Q: The target is a sulfurtransferase TusA family protein from Wenzhouxiangella, possibly one domain of it, and the binder is a nanobody. Every structure and every binding effect discussed here is computed, judged from how a structure prediction model scored the interface, and none has been measured. Residue numbers simply count along each chain.

Target sequence: MKTPPGSPANTDPEFDRQLDVRGQDCPVPALQARRCLDAMTAGQVLEVLATDPLAELDLQILCERLGHELLAARERAGELAIRIRVSGSRRAGAG

Starting nanobody, the first incumbent: QVQLQESGGGLVQPGGSLRLSCAASGDVSSIYYMGWYRQSPGKQRELVATIYSNGIIYHVYSVKGRFTISRENAKNAWYLQMNSLKPEDTGVYYCHAVTWDFDDSWGQGTQVTVSS

A model of the two together, with the target as the first chain:
């Protein structure tokens, strides 16, 4: 999507893909987020919409384990919006 | 990888009890979460109970007070104790494991039939 010439007011670049898992219980949000992230290109951003409060913890663990970057987590009215940037390098399974 | 094998299913009368077992093998230290699911004929697989590696437990409302999930670390085994069984508990029960990397594995299932 591109804005027409004559530049409208700035809008924040948000994300490249959105995954809506509101109403889904742990561990589904993180399992589906992993599938999305695995299919995305390094540098792209996934936004995950969730309502299970444990989803943020699971996504933190996912990012630490797989080397992705958790950019932001916002909560409004019981809904979470979590943004994750895909890493170009996966962590090896070394301990 | 984690491999799972359920056992303990069978035929039982209403009000009876069964204990299901799930034996895990392979990379069992990678398990973050274990769950029991069930599937009745013609329905989708549904969550019954979960236990996390830190010991937190959840049971769905329909089985709360009747079913208990537990873990025996020395045997790499998880259990579902099912008491006060009802005909609506009939179905195939599956063990489900999720690793810290958020890969999952399913067992093959064990049949539970509650009828007179």

Before I put p.Tyr33Trp, p.Trp100Tyr and p.Phe102Asn on the order sheet together, tell me: do they hurt binding to the target?

A: Yes, binding is predicted to suffer. In the incumbent, Tyr33 in CDR1 sits against target Pro27. In CDR3, Trp100 covers target Ile61 and Arg65, while Phe102 nestles among target Ala30, Asp58, Ile61 and Leu62. The variant gets no reliable placement, so its new contacts can't be read. Polar asparagine is probably a poor replacement for phenylalanine in that largely greasy spot, but the three mutations aren't separated. The incumbent stays.

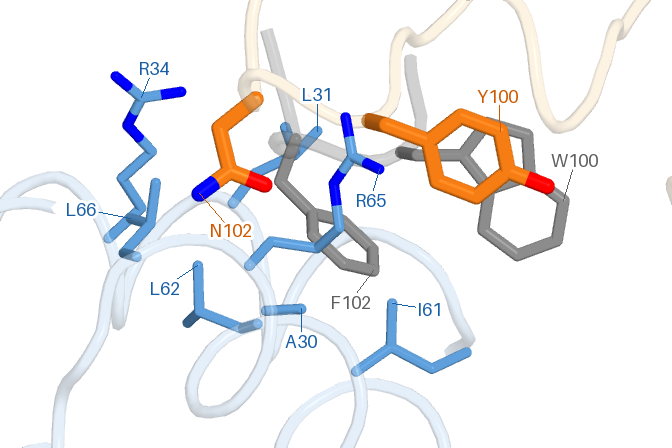
Close-up of p.Phe102Asn and p.Trp100Tyr laid onto the earlier design's pose, with the old side chains in gray, the new ones in orange and target Ala30, Leu31, Arg34, Ile61, Leu62, Arg65 and Leu66 in blue. Here and below, any dashes link polar atoms that lie close in one sampled model; the text follows the consensus of the predictions, so the two can differ.

Q: Assume p.Phe102Pro were introduced alone. Is binding to the target predicted to drop?

A: Yes, it's predicted to drop. Here a single mutation removes the phenylalanine that fills the Ala30, Asp58, Ile61 and Leu62 site on the target, and the model no longer settles on a dependable pose. Proline is smaller and has no aromatic ring, so it likely can't fill the same space. The variant is set aside.

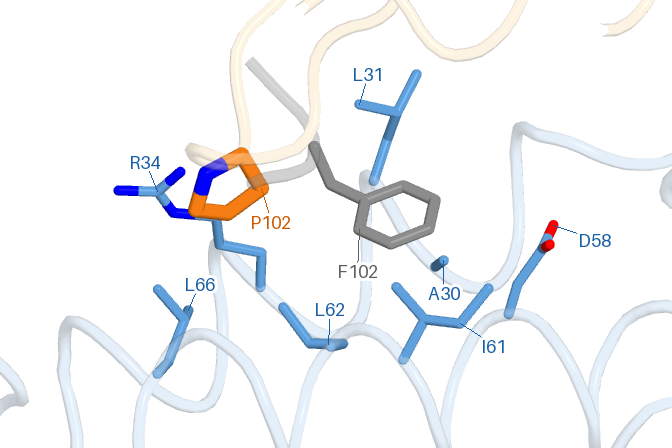
Close-up of p.Phe102Pro laid onto the earlier design's pose, with target Ala30, Leu31, Arg34, Asp58, Ile61, Leu62 and Leu66.

Q: Estimate whether p.Tyr32Phe, p.Tyr33Asn and p.Tyr52Val, taken together, improve, impair or maintain binding.

A: They likely impair it. In CDR1, Tyr32 hydrogen-bonds to target Asp58 and rests on Ile61, and Tyr33 leans on Pro27. In CDR2, Tyr52 only grazes target Cys26 and Leu54. The variant's interface is too uncertain to interpret. One plausible cost is the Asp58 hydrogen bond, since phenylalanine lacks tyrosine's hydroxyl, but any of the three could be responsible. The incumbent is unchanged.

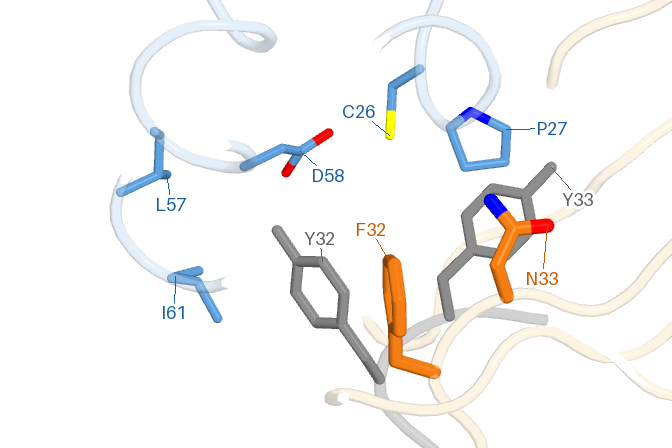
Close-up of p.Tyr32Phe and p.Tyr33Asn, with target Cys26, Pro27, Leu57, Asp58 and Ile61.

Q: Describe the change in predicted affinity resulting from p.Val98Met, p.Trp100Asp and p.Asp103Gln, all in CDR3.

A: Predicted affinity falls. The incumbent's Val98 touches target Pro27 and Leu31, Trp100 lies over Ile61 and Arg65, and Asp103 forms a salt bridge with Arg34. The model offers no trustworthy arrangement for the replacements. Glutamine is uncharged and cannot keep that salt bridge, which may contribute, though the trio can't be untangled. None of these mutations is kept.

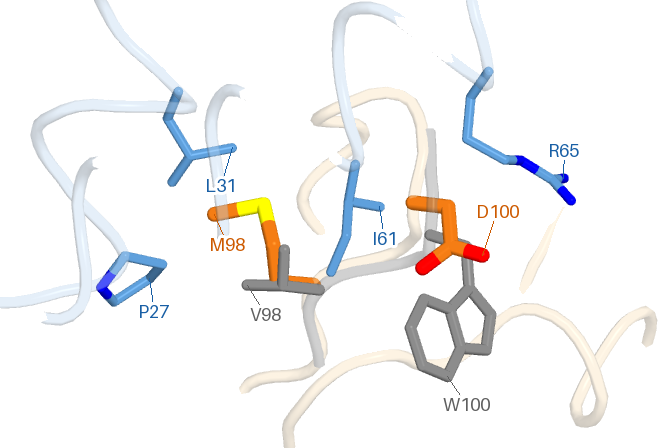
Close-up of p.Trp100Asp and p.Val98Met laid onto the earlier design's pose, with target Pro27, Leu31, Ile61 and Arg65.

Q: Before I order p.Val98Trp, p.Asp101Ala and p.Phe102Val as a set, tell me: do they hurt binding to the target?

A: Yes, the prediction is that binding suffers. Val98 starts out against target Pro27 and Leu31. Asp101 makes a salt bridge with Arg65 and, through its backbone, a hydrogen bond to Arg34. Phe102 fills its site around Ala30 and Leu62. The variant's pose is unreliable. Alanine has no charge to offer Arg65, a likely loss, but blame can't be assigned within the set. The incumbent holds.

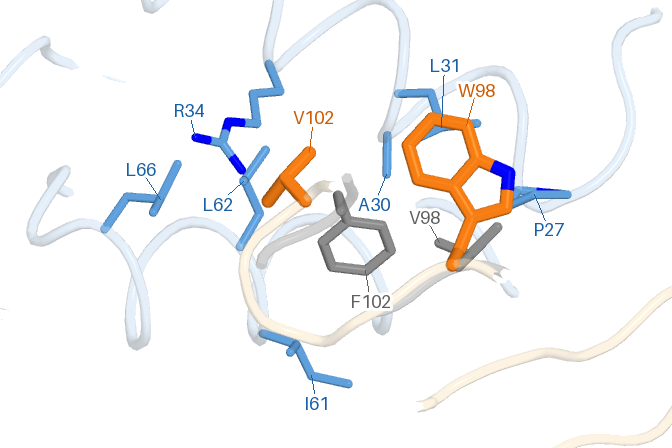
Close-up of p.Phe102Val and p.Val98Trp laid onto the earlier design's pose, with target Pro27, Ala30, Leu31, Arg34, Ile61, Leu62 and Leu66.

Q: Assume p.Tyr58Asn in CDR2 and p.Asp104Glu in CDR3 were introduced. Is binding to the target predicted to drop?

A: No, it's predicted to rise. Residue 58 has no steady contact with the target before or after. Asp104 rests on target Leu31; Glu104 keeps that contact and adds a salt bridge with Arg35. Glutamate's longer acidic side chain probably helps it reach the arginine, though the pair was never split. Both mutations carry forward, and this variant is the new incumbent.

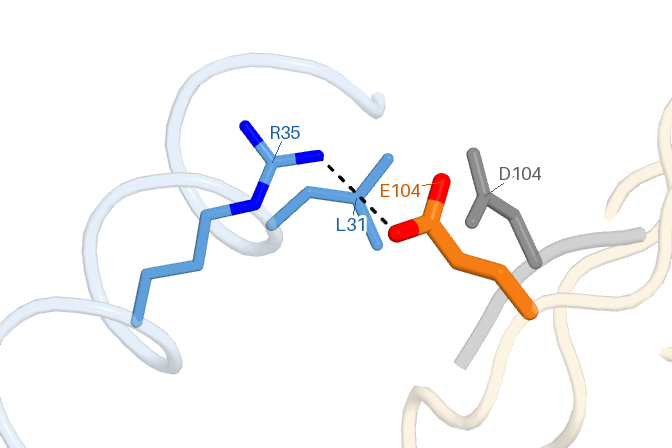
Close-up of p.Asp104Glu, with target Leu31 and Arg35.

Q: Estimate whether p.Trp100Leu, p.Asp101Val and p.Phe102Val improve, impair or maintain binding.

A: They likely impair it, and by a large margin. Trp100 loses its place on target Ile61, Asp101 its salt bridge with Arg65, and Phe102 its broad contact with Ala30, Leu31, Asp58, Ile61 and Leu62. Nothing dependable replaces them in the model. The variant removes two aromatic rings and a negative charge at once, which may be why the fall is so steep. The incumbent remains.

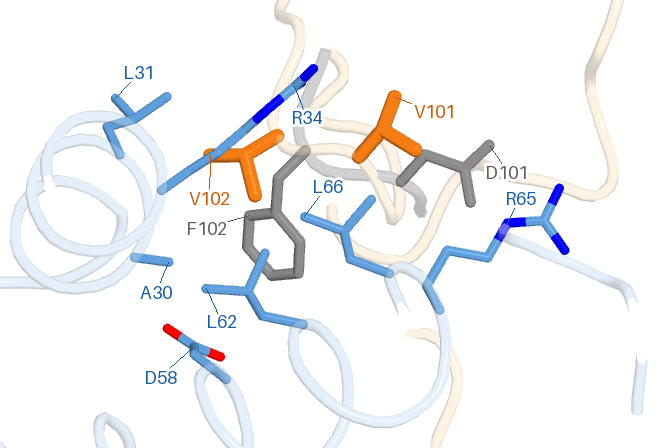
Close-up of p.Phe102Val and p.Asp101Val, with target Ala30, Leu31, Arg34, Asp58, Leu62, Arg65 and Leu66.

Q: Describe the change in predicted affinity resulting from p.Phe102Trp.

A: Predicted affinity holds steady. Trp102 still covers target Ala30, Leu31, Asp58 and Leu62, though it gives up Ile61. Its backbone takes on a hydrogen bond to Arg34 just as Asp101's backbone loses one. Another large aromatic side chain seems able to occupy this site. With no gain predicted, Phe102 stays in the incumbent.

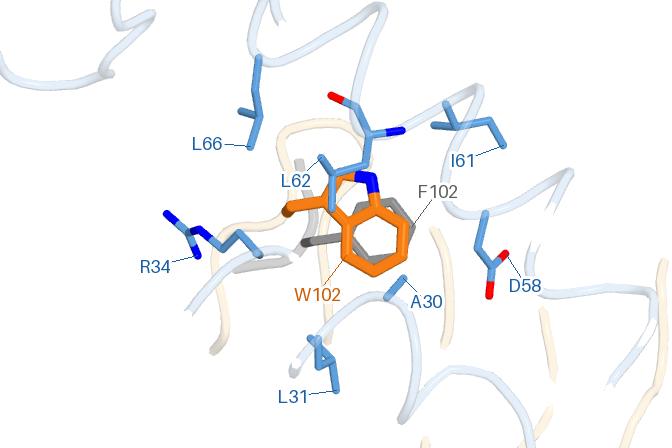
Close-up of p.Phe102Trp, with target Ala30, Leu31, Arg34, Asp58, Ile61, Leu62 and Leu66.

Q: Before I put p.Tyr33Phe on the order sheet, tell me: does it hurt binding to the target?

A: No, it's predicted to help, and by a lot. Tyr33 rests on target Cys26 and Pro27; Phe33 rests on Pro27 and Leu31. Without the polar hydroxyl, the ring probably suits these nonpolar neighbors better. Elsewhere, Leu47 gains Val28, Tyr52 gains Asp58, and Asn58's side chain hydrogen-bonds to the backbone of Cys26. In exchange, Asp101's backbone bond and Asp103's salt bridge to Arg34 disappear, as does Phe102's contact with Asp58. The mutation carries forward in a new incumbent.

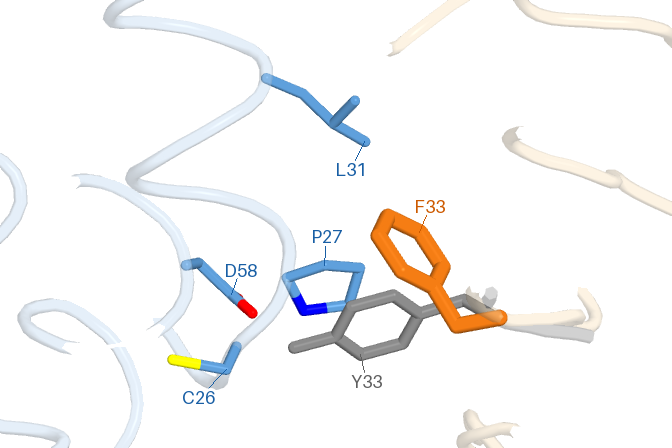
Close-up of p.Tyr33Phe, with target Cys26, Pro27, Leu31 and Asp58.

Q: Assume p.Phe33Val, p.Trp100Tyr and p.Asp103Glu were introduced. Is binding to the target predicted to drop?

A: No, it's predicted to stay level. Val33 keeps target Pro27 but not Leu31, Tyr100 only brushes Ile61 and Arg65, and Glu103 still lightly meets Arg34. Asp101's backbone bond to Arg34 and Phe102's contact with Asp58 return. Against that, Leu47 loses Val28, Thr50 loses Pro27, and Asn58 loses its bond to Cys26. Gains and losses may roughly cancel. The incumbent stays.

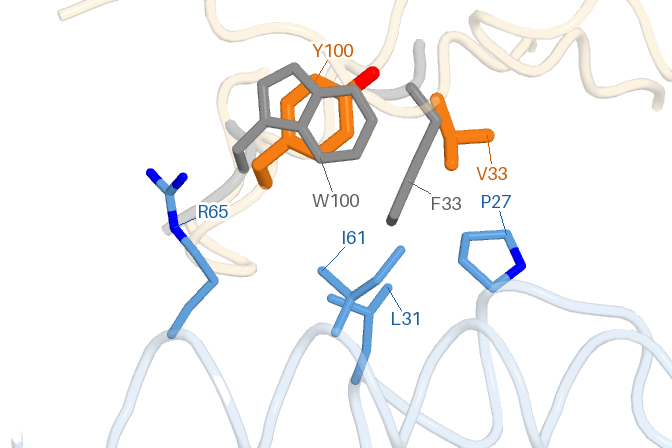
Close-up of p.Phe33Val and p.Trp100Tyr, with target Pro27, Leu31, Ile61 and Arg65.

Q: Estimate whether the CDR2 mutations p.Thr50Met and p.Asn58Phe together improve, impair or maintain binding.

A: They likely impair it severely. Thr50 sits against target Pro27, and Asn58's side chain hydrogen-bonds to the backbone of Cys26. The variant yields no pose worth reading. Phenylalanine's side chain can't form that hydrogen bond, which may account for part of the loss, but the two mutations weren't tried apart. Neither is adopted.

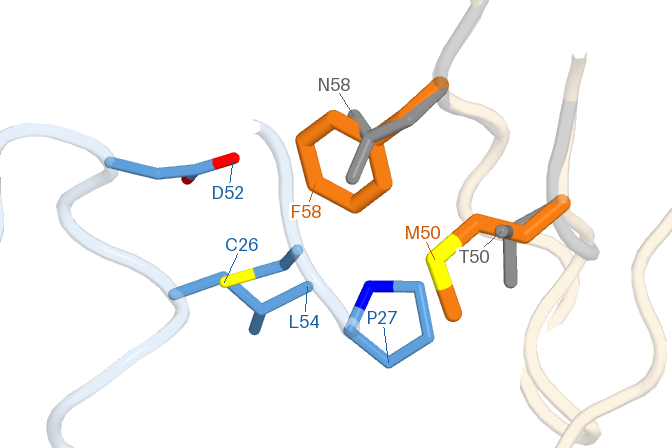
Close-up of p.Asn58Phe and p.Thr50Met laid onto the earlier design's pose, with target Cys26, Pro27, Asp52 and Leu54.

Q: Describe the change in predicted affinity resulting from p.Asp101Tyr.

A: Predicted affinity holds steady. Asp101's salt bridge with target Arg65 goes, and Tyr101 instead lies against Arg65, Leu66 and Arg91. Broader aromatic contact probably makes up for the lost charge pairing. A level result doesn't displace the incumbent, so Asp101 remains.

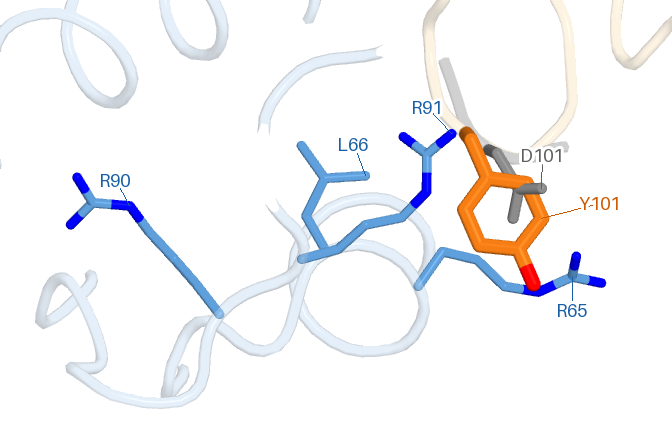
Close-up of p.Asp101Tyr, with target Arg65, Leu66, Arg90 and Arg91.

Q: Before I order p.Asp103Asn, tell me: does it hurt binding to the target?

A: No, it's predicted to be essentially neutral. In this incumbent Asp103 only skims target Arg34, and Asn103 has no steady contact at all. Asparagine drops the negative charge, but so slight a contact likely had little to lose. The incumbent keeps Asp103.

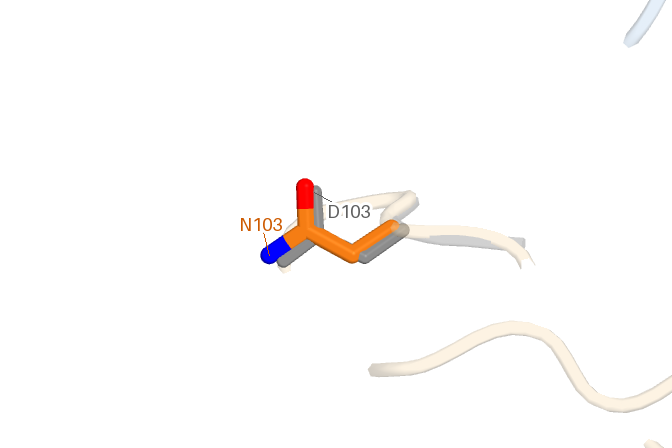
Close-up of p.Asp103Asn, with no target residue close enough to be drawn.

Q: Assume p.Trp100Tyr were introduced on its own. Is binding to the target predicted to drop?

A: Yes, it's predicted to drop. Trp100 lies firmly on target Ile61, whereas Tyr100 makes only glancing contact with Ile61 and Arg65. Tyrosine's smaller ring probably covers less of this surface. The same mutation sat in the level trio with p.Phe33Val and p.Asp103Glu, so something in that pair may have offset its cost. Trp100 stays.

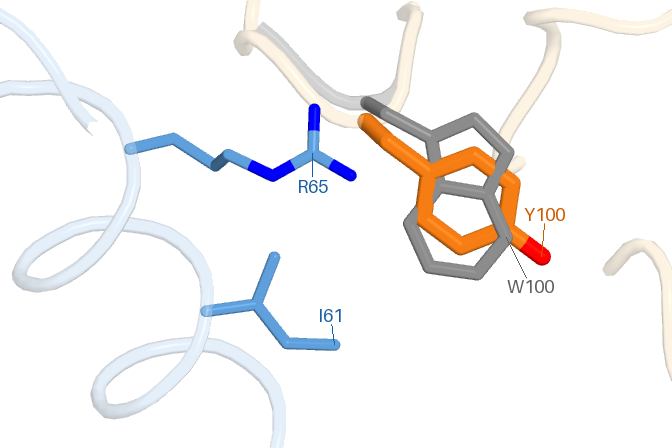
Close-up of p.Trp100Tyr, with target Ile61 and Arg65.

Q: Estimate whether p.Val98Met alone improves, impairs or maintains binding.

A: It likely impairs binding, and heavily. Met98 still rests on target Leu31, as Val98 does, while nearby Phe102 loses its contact with Ala30. Methionine's longer side chain may disturb its surroundings, but the contacts alone don't explain so large a fall. The incumbent keeps Val98.

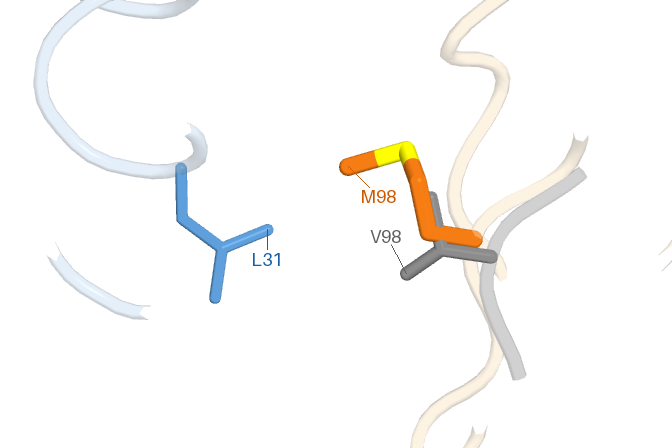
Close-up of p.Val98Met, with target Leu31.

Q: Describe the change in predicted affinity resulting from p.Phe33Val, p.Asp101Tyr and p.Asp103Glu together.

A: Predicted affinity rises. Tyr101 gives up the Arg65 salt bridge but lies on target Arg65, Leu66 and Gly93, and its backbone hydrogen-bonds to Arg34. Glu103 lightly touches Arg34, Gly93 and Gly95. Val33 keeps only Pro27, yet Phe102 gains Leu31 and Asp58. Leu47's contact with Val28, Thr50's with Pro27 and Asn58's bond to Cys26 are lost. Tyrosine's added contact surface may help, though p.Asp101Tyr alone was level, so the gain belongs to the combination. All three mutations carry forward in a new incumbent.

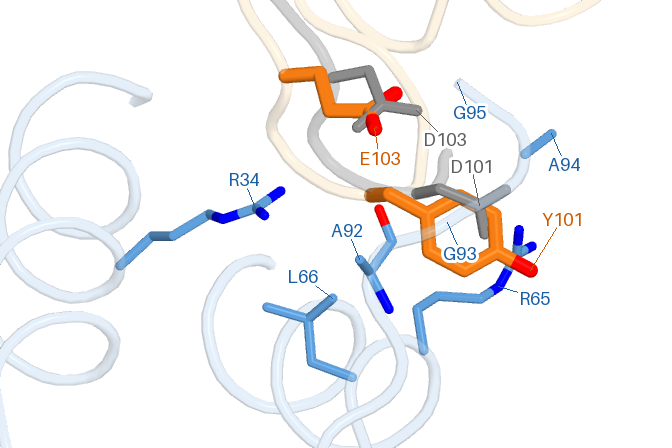
Close-up of p.Asp101Tyr and p.Asp103Glu, with target Arg34, Arg65, Leu66, Ala92, Gly93, Ala94 and Gly95.

Q: Before I order p.Thr50Arg with p.Phe102Tyr, tell me: do they hurt binding to the target?

A: Yes, binding is predicted to suffer badly. Arg50 rests on target Pro27, where Thr50 made only light contact. Tyr102 loses Leu31 but gains side-chain hydrogen bonds to both the backbone and side chain of Asp58. Meanwhile Tyr52 trades Leu54 and its own Asp58 hydrogen bond for contact and a bond at Cys26, Tyr32 leaves Ile61, and Val98 gains Pro27. Tyrosine's polar hydroxyl may sit poorly in a largely nonpolar site, but the pair leaves that open. The incumbent stands.

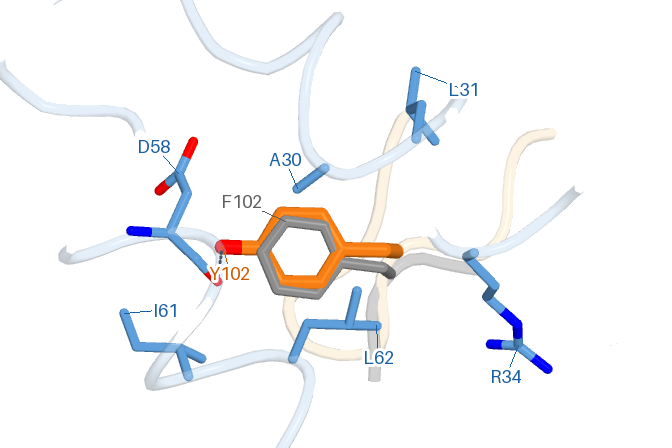
Close-up of p.Phe102Tyr, with target Ala30, Leu31, Arg34, Asp58, Ile61 and Leu62.

Q: Assume p.Thr50Glu, p.Tyr52Ile and p.Tyr101Leu were introduced. Is binding to the target predicted to drop?

A: Yes, it's predicted to drop sharply. Glu50 touches target Cys26 and Pro27 as lightly as Thr50 did. Ile52 meets Cys26 but loses Leu54 and Asp58, including the hydrogen bond to Asp58, which isoleucine's side chain cannot make. That is a likely cost, though not an isolated one. Leu101 keeps the backbone bond to Arg34 and its contact with Arg65 and Leu66, but loses Gly93. New contacts from Tyr32 to Asp58, Val98 to Pro27 and Glu103 to Arg34 don't rescue the prediction. The incumbent is retained.

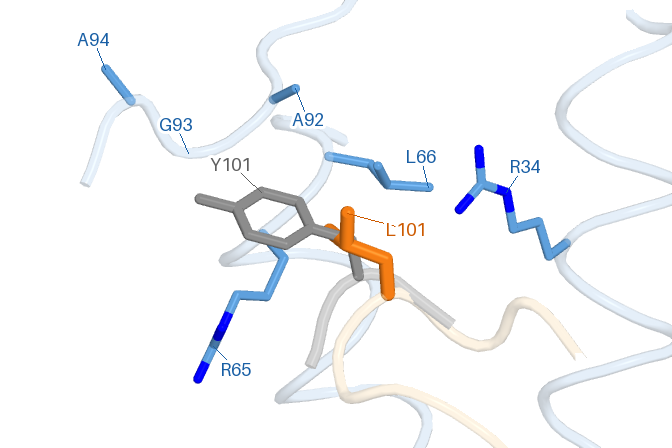
Close-up of p.Tyr101Leu, with target Arg34, Arg65, Leu66, Ala92, Gly93 and Ala94.

Q: Which design is the overall best, and how does it differ from the start?

A: It's the variant that brought in p.Phe33Val, p.Asp101Tyr and p.Asp103Glu, predicted to bind far better than the start. Relative to the starting nanobody it carries p.Tyr33Val, p.Tyr58Asn, p.Asp101Tyr, p.Asp103Glu and p.Asp104Glu.

Final nanobody: QVQLQESGGGLVQPGGSLRLSCAASGDVSSIYVMGWYRQSPGKQRELVATIYSNGIINHVYSVKGRFTISRENAKNAWYLQMNSLKPEDTGVYYCHAVTWYFEESWGQGTQVTVSS

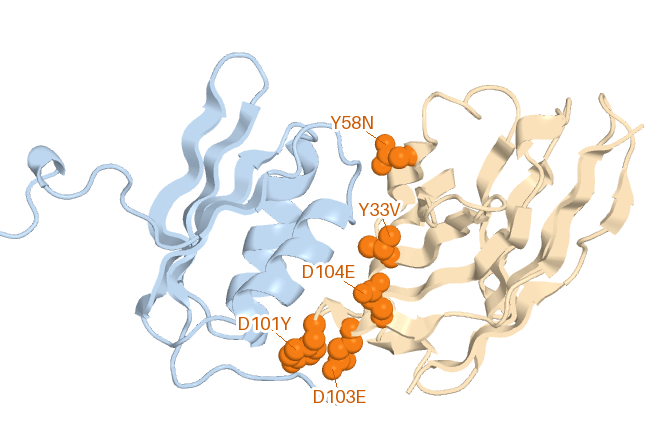
The whole final complex, target in pale blue and binder in pale orange, with the side chains that differ from the start shown as orange spheres.

Q: So what does this target want from a binder?

A: The predictions favor a CDR3 that puts large aromatic side chains on the target's helices. Position 102 wants phenylalanine or tryptophan against Ala30, Leu31, Asp58 and Leu62. Proline fails there alone, and asparagine, valine and tyrosine appear only in losing combinations. Position 100 favors tryptophan on Ile61, since tyrosine alone is worse. Position 98 favors compact valine on Leu31, and methionine is best avoided.

Near Pro27, position 33 favors a nonpolar side chain. Phenylalanine clearly beats tyrosine, and valine works in the final combination, though it was never tested alone.

Around the target's arginines there's more freedom. Position 101 accepts aspartate or tyrosine, while alanine, valine and leucine occur only in losing groups. Position 103 tolerates aspartate, asparagine or glutamate. Glutamate at 104 may help, but it arrived with Asn58, and its salt bridge with Arg35 isn't among the final design's contacts.

In CDR1 and CDR2, the safer course is to keep Tyr32 and Tyr52, which both hydrogen-bond to Asp58, and to leave Thr50 alone. Every variant that changed one of them is predicted to be worse, but always alongside other mutations, so that advice is provisional.